User: The target is a type II toxin-antitoxin system RelE/ParE family toxin from Gemmatimonadota.

Target sequence: MKQARFQIRYEPEVTGFIAKLAKVPQKQVERDFEKLAGRGLKARPPLTGHIEGPIWELRSKVAGYGLYRIFYYRDGAASFHAFYPYHKKDNRLPNRVRVEVLGRYEQLTGKKP

Starting antibody Fv, numbered sequentially along VH and along VL: VH: EVKLVESEGGLVQPGSSMKFSCTASGFDFDVYSMAWVRQVPGKGLEWVANIGNEADYTDYLDSLKSRFIISRDNAKNILYLQMSSLKSEDTATYYCARGQLYTYFAYWGQGTTLTVSS VL: DIVMTQSQKFMSTSVGDRVSVTCKASQNIRHYVAWYQQKPGQSPKALIYSASRRASGVPDRFTGSGSGTDFTLTINNVQSEDLAYFCQQYYSFPTTFGGGTKLEIK

Backbone model:
Amino acid sequence: MKQARFQIRYEPEVTGFIAKLAKVPQKQVERDFEKLAGRGLKARPPLTGHIEGPIWELRSKVAGYGLYRIFYYRDGAASFHAFYPYHKKDNRLPNRVRVEVLGRYEQLTGKKP
Amino acid sequence: EVKLVESEGGLVQPGSSMKFSCTASGFDFDVYSMAWVRQVPGKGLEWVANIGNEADYTDYLDSLKSRFIISRDNAKNILYLQMSSLKSEDTATYYCARGQLYTYFAYWGQGTTLTVSS
Amino acid sequence: DIVMTQSQKFMSTSVGDRVSVTCKASQNIRHYVAWYQQKPGQSPKALIYSASRRASGVPDRFTGSGSGTDFTLTINNVQSEDLAYFCQQYYSFPTTFGGGTKLEIK
């Protein structure tokens, strides 16, 4: 039985980030967002990962380009909000980026994670 | 380079069924969700249905949900719209469209016209 | 459902003019607006997304502005075709369109 899909809303910095990607990583990121929308709360590793509290990341690993991480949270019964793009070739999330992600979440929602 | 081509339209009587197809080329069809959007003469654009890239979900305008079925064949790069129990208010130009990340529709077919008239 | 209202159905203008087409949402939709151009006998063409970002290949004479409920498409150096312009909200399902604004070129 088909489930209703999750709506995904994008902050402008996320949309801008994706638009500027090279074709190969852009296609992979776009494909992974489609999977996230279709799977909703059933999305699991390696597609997604939990960060802290309500904050998750969409993971797009692309050979030769590394790991694209786009942070999101659930913003309604069947919706996600993608709000912070990050890309670096290493496999570690720097503490400064984690702090920025948490701060941006609070700015957008008025809530502490 | 992205190209979307809808099948031929037609004139049908109320209560009839019709199936449109849309052949896609110039992009990796199975990466993107697809949609049907119709344009009713004099009334403008109306979203009809969406289908996910893996065909794992479909969404419909509520008033059409019982009569319209969206489907896709990713091996052939074809999107379909099956319409049944057609009414005069279904008279419109139907567009195949590709959305950008479930947001807006960046690519449209040329459109195909359905006329439902007694 | 979110209603998108384009209060001006027709606007008279001349080639070379600057024209503003407006669109009002029935609730706050932040920046989740796209604008489309449609020429007679043709399918819609995306011009603007995220309220102010130009789609690929769209000339800079088209600019979008606004947030919340009030949105504007500004067209500089209007060209000679009869053209229709539609707004779309994609903040919430179902996605909905404005009724359109047609430019009448004198």

Reply: Every structure here, and every gain, loss or tie in binding, is computed rather than measured.

User: Is VH D28E predicted to make this antibody a weaker binder?

Reply: Yes, weaker in the prediction. VH D28, in CDR-H1, forms a salt bridge with the target's K27. Glutamate keeps the charge but adds a methylene, so reach may matter, though the design yields no reliable pose to confirm that.

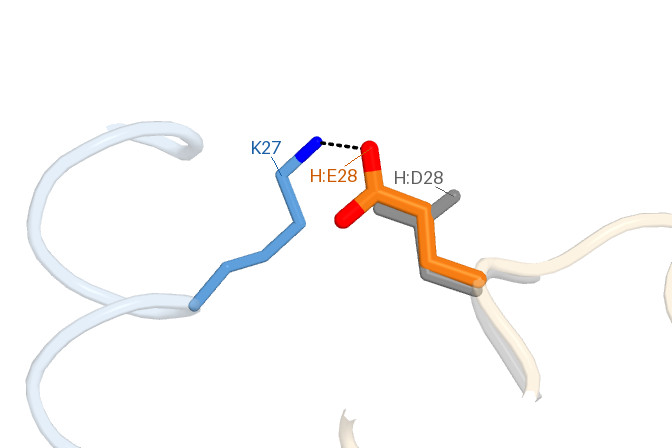
VH D28E beside target K27, with the old side chain gray, the new one orange and target residues blue. Here and below, any dashes link polar atoms that lie close in one sampled model; the discussion ignores those that don't recur across predictions.

User: I'm curious whether VH Y57F holds the target more firmly than the starting design.

Reply: No, it is predicted to hold less firmly. VH Y57, in CDR-H2, rests against the target's R5 and G38. Phenylalanine removes only the hydroxyl, but its placement is uncertain, and the old contacts do not explain the drop.

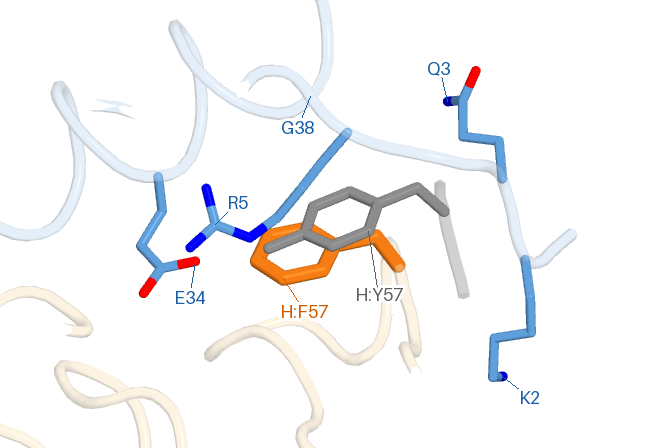
VH Y57F with target R5, E34 and G38.

User: How would VL Y91D change engagement with the target?

Reply: It greatly weakens predicted engagement. VL Y91, in CDR-L3, lies against the target's R9 and makes backbone hydrogen bonds to Q7 and R9. The aspartate design cannot be placed reliably. A broad ring probably serves this arginine better than a short acid, despite the opposite charges.

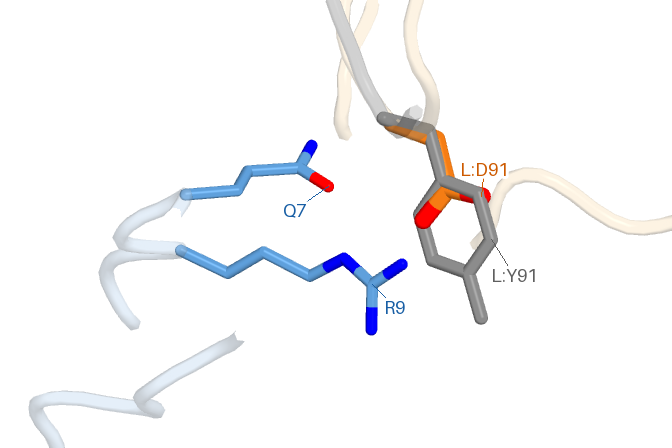
VL Y91D with target Q7 and R9.

User: How does VH Y57V alter recognition?

Reply: Predicted recognition is about the same, so the starting design remains the current lead. Valine still touches the target's R5 but loses G38. Elsewhere, VL F93 leaves target R5 and VL H31 picks up target E11. A ring is evidently not essential here.

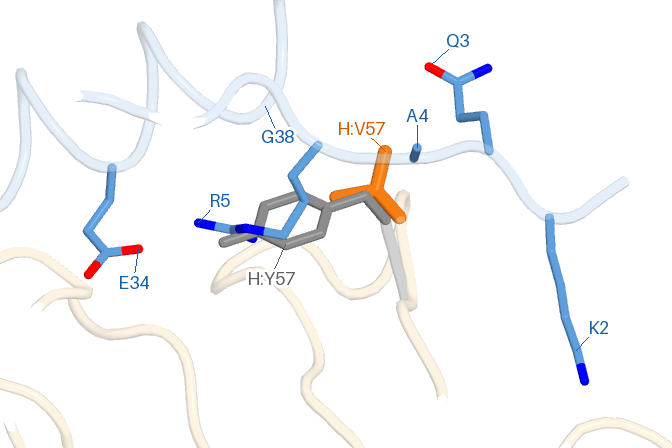
VH Y57V with target R5, E34 and G38.

User: Is VH Y57E an upgrade over the current lead?

Reply: No, it is a large predicted downgrade, with no dependable pose. Glutamate might pair with the target's R5, but it gives up tyrosine's packing surface and could bring negative charge near the target's E34.

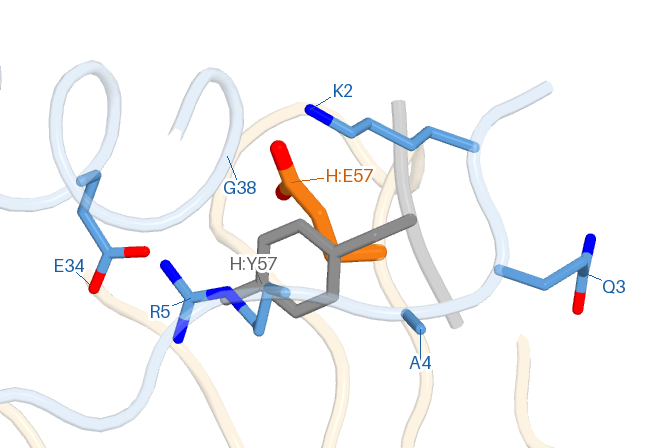
VH Y57E with target R5, E34 and G38.

User: Is VL S50L expected to weaken binding?

Reply: Yes, predicted binding is much weaker. VL S50, in CDR-L2, only grazes the target's helical T15. Leucine may be too bulky for that space, although the modelled complex is too uncertain to show a clash.

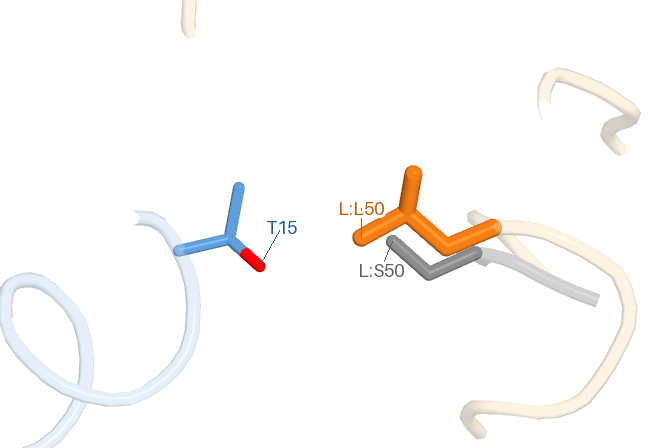
VL S50L with target T15.

User: I wonder whether VH D59V grips the target more firmly than the current lead.

Reply: Yes, more firmly in the prediction, and it becomes the current lead. VH D59, in CDR-H2, packs against the target's R5 and forms a salt bridge with it, while valine makes no consistent contact. VL R53 also loses its hydrogen bond to the backbone of target P12. These losses leave the gain unexplained.

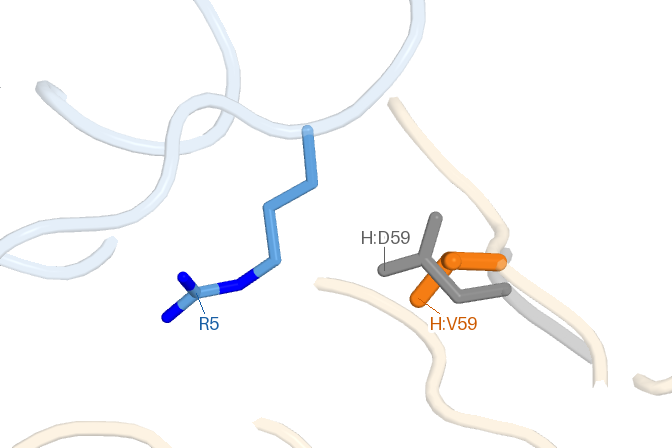
VH D59V with target R5.

User: What would VH Y57W do to engagement?

Reply: It leaves predicted engagement about unchanged and is not kept. In the current lead, VH Y57 hydrogen-bonds to the target's R5 and E34 and packs against R5, A37 and G38. Tryptophan retains only the R5 packing, and VH E54 loses its salt bridge to target R39. Those extra contacts appear dispensable.

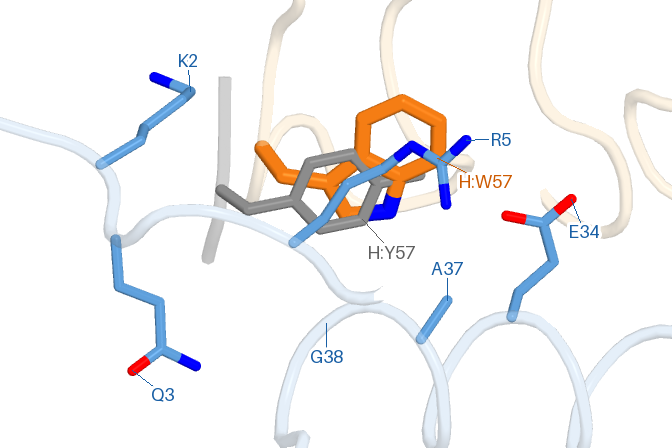
VH Y57W with target R5, E34, A37 and G38.

User: How does VH Y57R + VH Y102N + VL S92W affect recognition?

Reply: Predicted recognition worsens sharply, and no trustworthy pose emerges. Arginine puts positive charge near the target's R5. Asparagine removes a CDR-H3 ring that lies against target R5 and Y10. Tryptophan adds bulk in CDR-L3, where serine just brushes target Q7 and R9. Any could hurt, and none can be singled out.

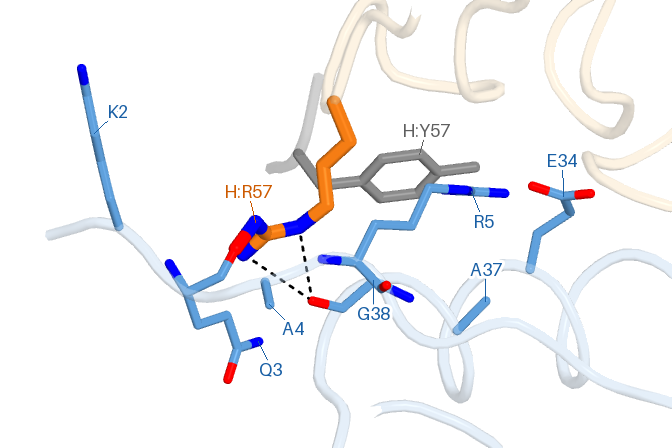
VH Y57R with target R5, E34, A37 and G38.

User: Is VH Y102L an upgrade for binding?

Reply: Yes, a large predicted upgrade, and it becomes the current lead. Tyrosine touches the target's R5 and Y10, whereas leucine contacts R5 and I8 on the strand and E34 and A37 on a helix. A compact hydrophobic side chain seems to fit better between the two.

Around it, VH S33 gains a backbone hydrogen bond to target E34, VH V59 meets target R5, and VH T103 meets target Y10. VH Y57 loses its hydrogen bond to target E34.

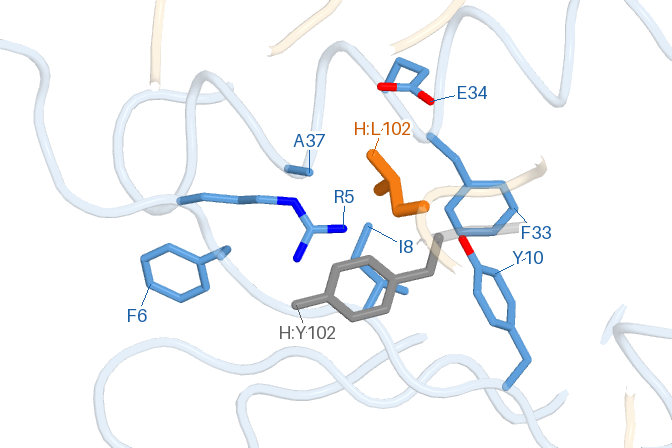
VH Y102L with target R5, I8, Y10, F33, E34 and A37.

User: Does VL Y32R make this a weaker binder in the model?

Reply: Yes, it is predicted to be far weaker. VL Y32, in CDR-L1, lies against the target's R9 and hydrogen-bonds to the backbone of Y10. The arginine design has no convincing pose, but replacing a ring with a positive charge beside target R9 plausibly causes repulsion.

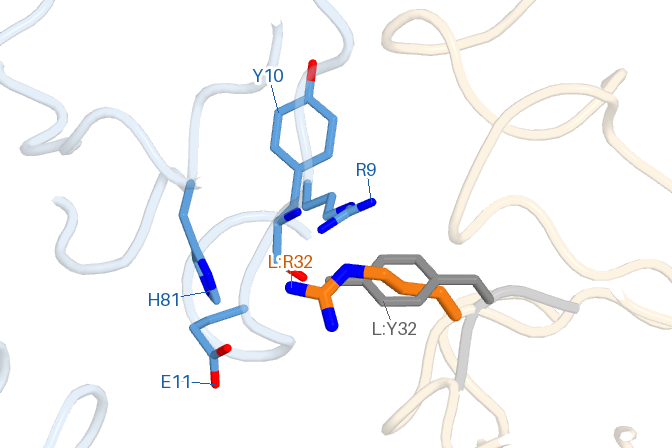
VL Y32R with target R9, Y10, E11 and H81.

User: I'd like to know whether VH D30F holds the target more firmly than the current lead.

Reply: No, about as firmly by prediction, so the aspartate stays. This CDR-H1 position exchanges a salt bridge with the target's R31 for packing against the same residue. Arginine can partner either an acid or an aromatic ring, and here they seem comparable.

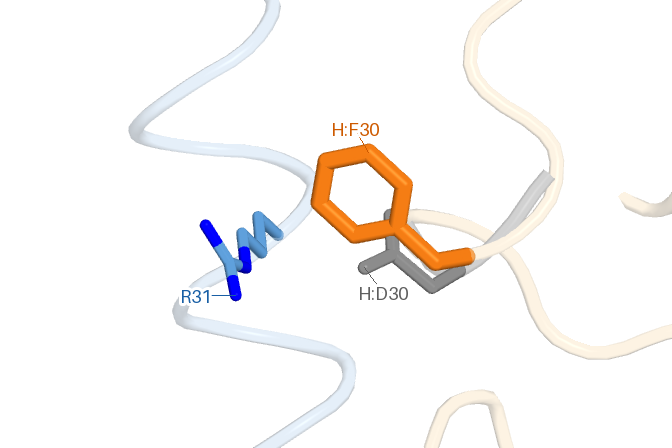
VH D30F with target R31.

User: How would VL Y32H change engagement?

Reply: It strengthens predicted engagement and joins the current lead. Histidine preserves both the packing on the target's R9 and the hydrogen bond to the Y10 backbone. VH L102 gains target F33, VL R53 gains target G16, and VL S92 hydrogen-bonds to target R9, while VL Y91 loses its backbone bond to target Q7. A smaller, mostly neutral ring may let its neighbors settle closer.

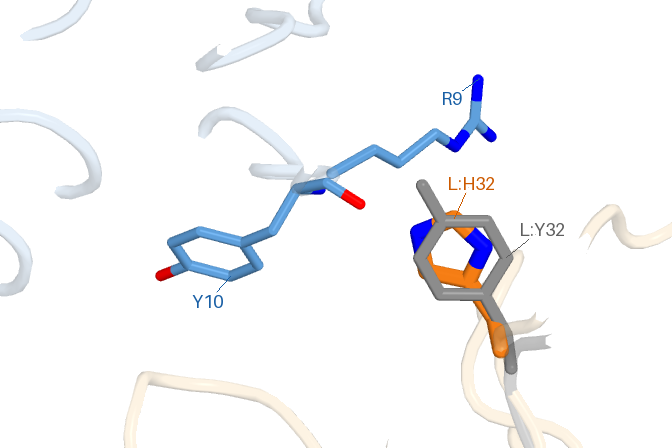
VL Y32H with target R9 and Y10.

User: On this lead, how does VH Y57W alter recognition?

Reply: Predicted recognition is again about unchanged, and tyrosine stays. Tryptophan keeps the target's R5 but loses G38. VH L102 also leaves target F33, and VL H32 loses its bond to the target's Y10 backbone. The larger ring brings no apparent advantage.

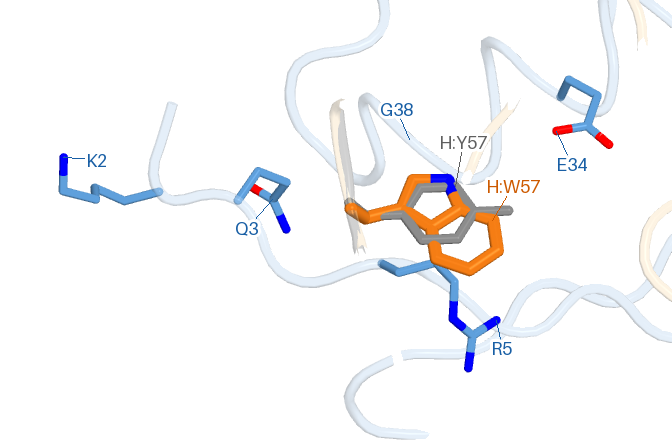
VH Y57W with target R5, E34 and G38.

User: Is VH V59D + VH L101F + VL Y91W an upgrade over the current lead?

Reply: Yes, a predicted upgrade, and all three carry forward. VH L101, in CDR-H3, packs against the target's Y10, I18 and E30. Phenylalanine contacts I18, Q26, V29, E30 and F33, and keeps the backbone hydrogen bond to Y10 while adding one to E30. It plausibly fills this largely hydrophobic patch better.

VH D59 restores the salt bridge to target R5, and VL W91 keeps tyrosine's packing and backbone bond with target R9. VH D30 adds a backbone bond to target R31, while VL R53 leaves target G16. The gain cannot be assigned to any one substitution.

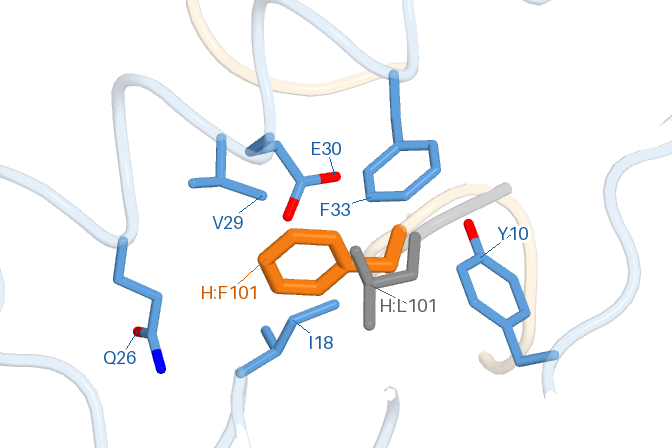
VH L101F with target Y10, I18, Q26, V29, E30 and F33.

User: Is VH Q100D predicted to weaken binding?

Reply: Yes, it is weaker in the prediction and is not kept. In CDR-H3, glutamine skims the target's Q26 and E30, while aspartate skims R5 and E34. VH Y57 and F101 gain hydrogen bonds to target R5, and VH F101 adds packing on target Y10. However, VH V31 and Y32 leave target E30, and VH D30 loses its backbone bond to target R31. An acid near the target's glutamates may unsettle the fit along that helix.

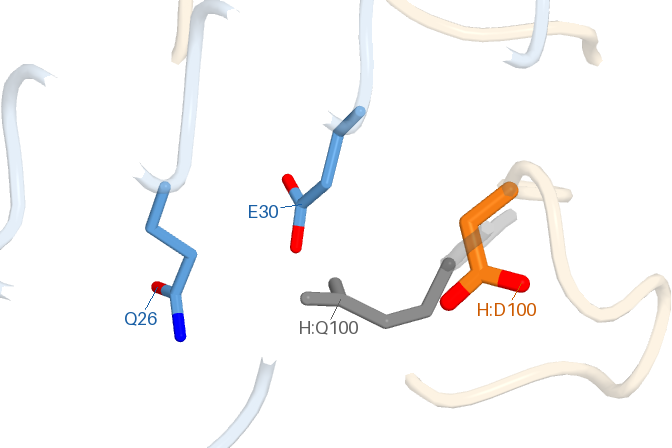
VH Q100D with target Q26 and E30.

User: Which design is best overall?

Reply: The one carrying VH L101F + VH Y102L + VL Y32H + VL Y91W, with VH 59 back to aspartate. It is predicted to bind far better than the start, with a confidently modelled interface.

Its sequence: VH: EVKLVESEGGLVQPGSSMKFSCTASGFDFDVYSMAWVRQVPGKGLEWVANIGNEADYTDYLDSLKSRFIISRDNAKNILYLQMSSLKSEDTATYYCARGQFLTYFAYWGQGTTLTVSS VL: DIVMTQSQKFMSTSVGDRVSVTCKASQNIRHHVAWYQQKPGQSPKALIYSASRRASGVPDRFTGSGSGTDFTLTINNVQSEDLAYFCQQYWSFPTTFGGGTKLEIK

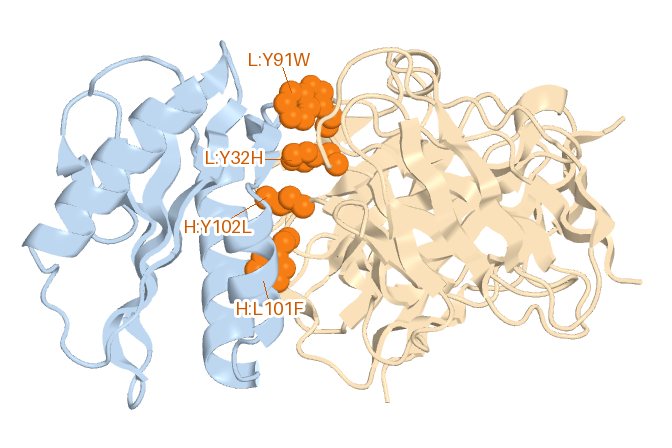
The final complex, with the target pale blue, the binder pale orange and side chains that differ from the start as orange spheres.

User: What does this target want from a binder?

Reply: The predictions favor hydrophobic CDR-H3 side chains between the target's R5–Y10 strand and its helices. Leucine at VH 102, against target I8 and F33, gives the largest single improvement. Phenylalanine at VH 101 fits against target I18, V29 and F33, though it is only tested in combination.

Around target R9, they favor rings: histidine at VL 32, and tyrosine or tryptophan at VL 91. Backbone hydrogen bonds from CDR-L3 and CDR-H3 also secure that strand.

Salt bridges vary in value. Aspartate is preferred over glutamate at VH 28, facing target K27, but VH 30 accepts phenylalanine and VH 59 accepts valine. VH 57 tolerates tyrosine, valine or tryptophan, yet fares worse with phenylalanine.

The predictions argue against acids at VH 57, VH 100 and VL 91, arginine at VL 32, and leucine in place of the small serine at VL 50.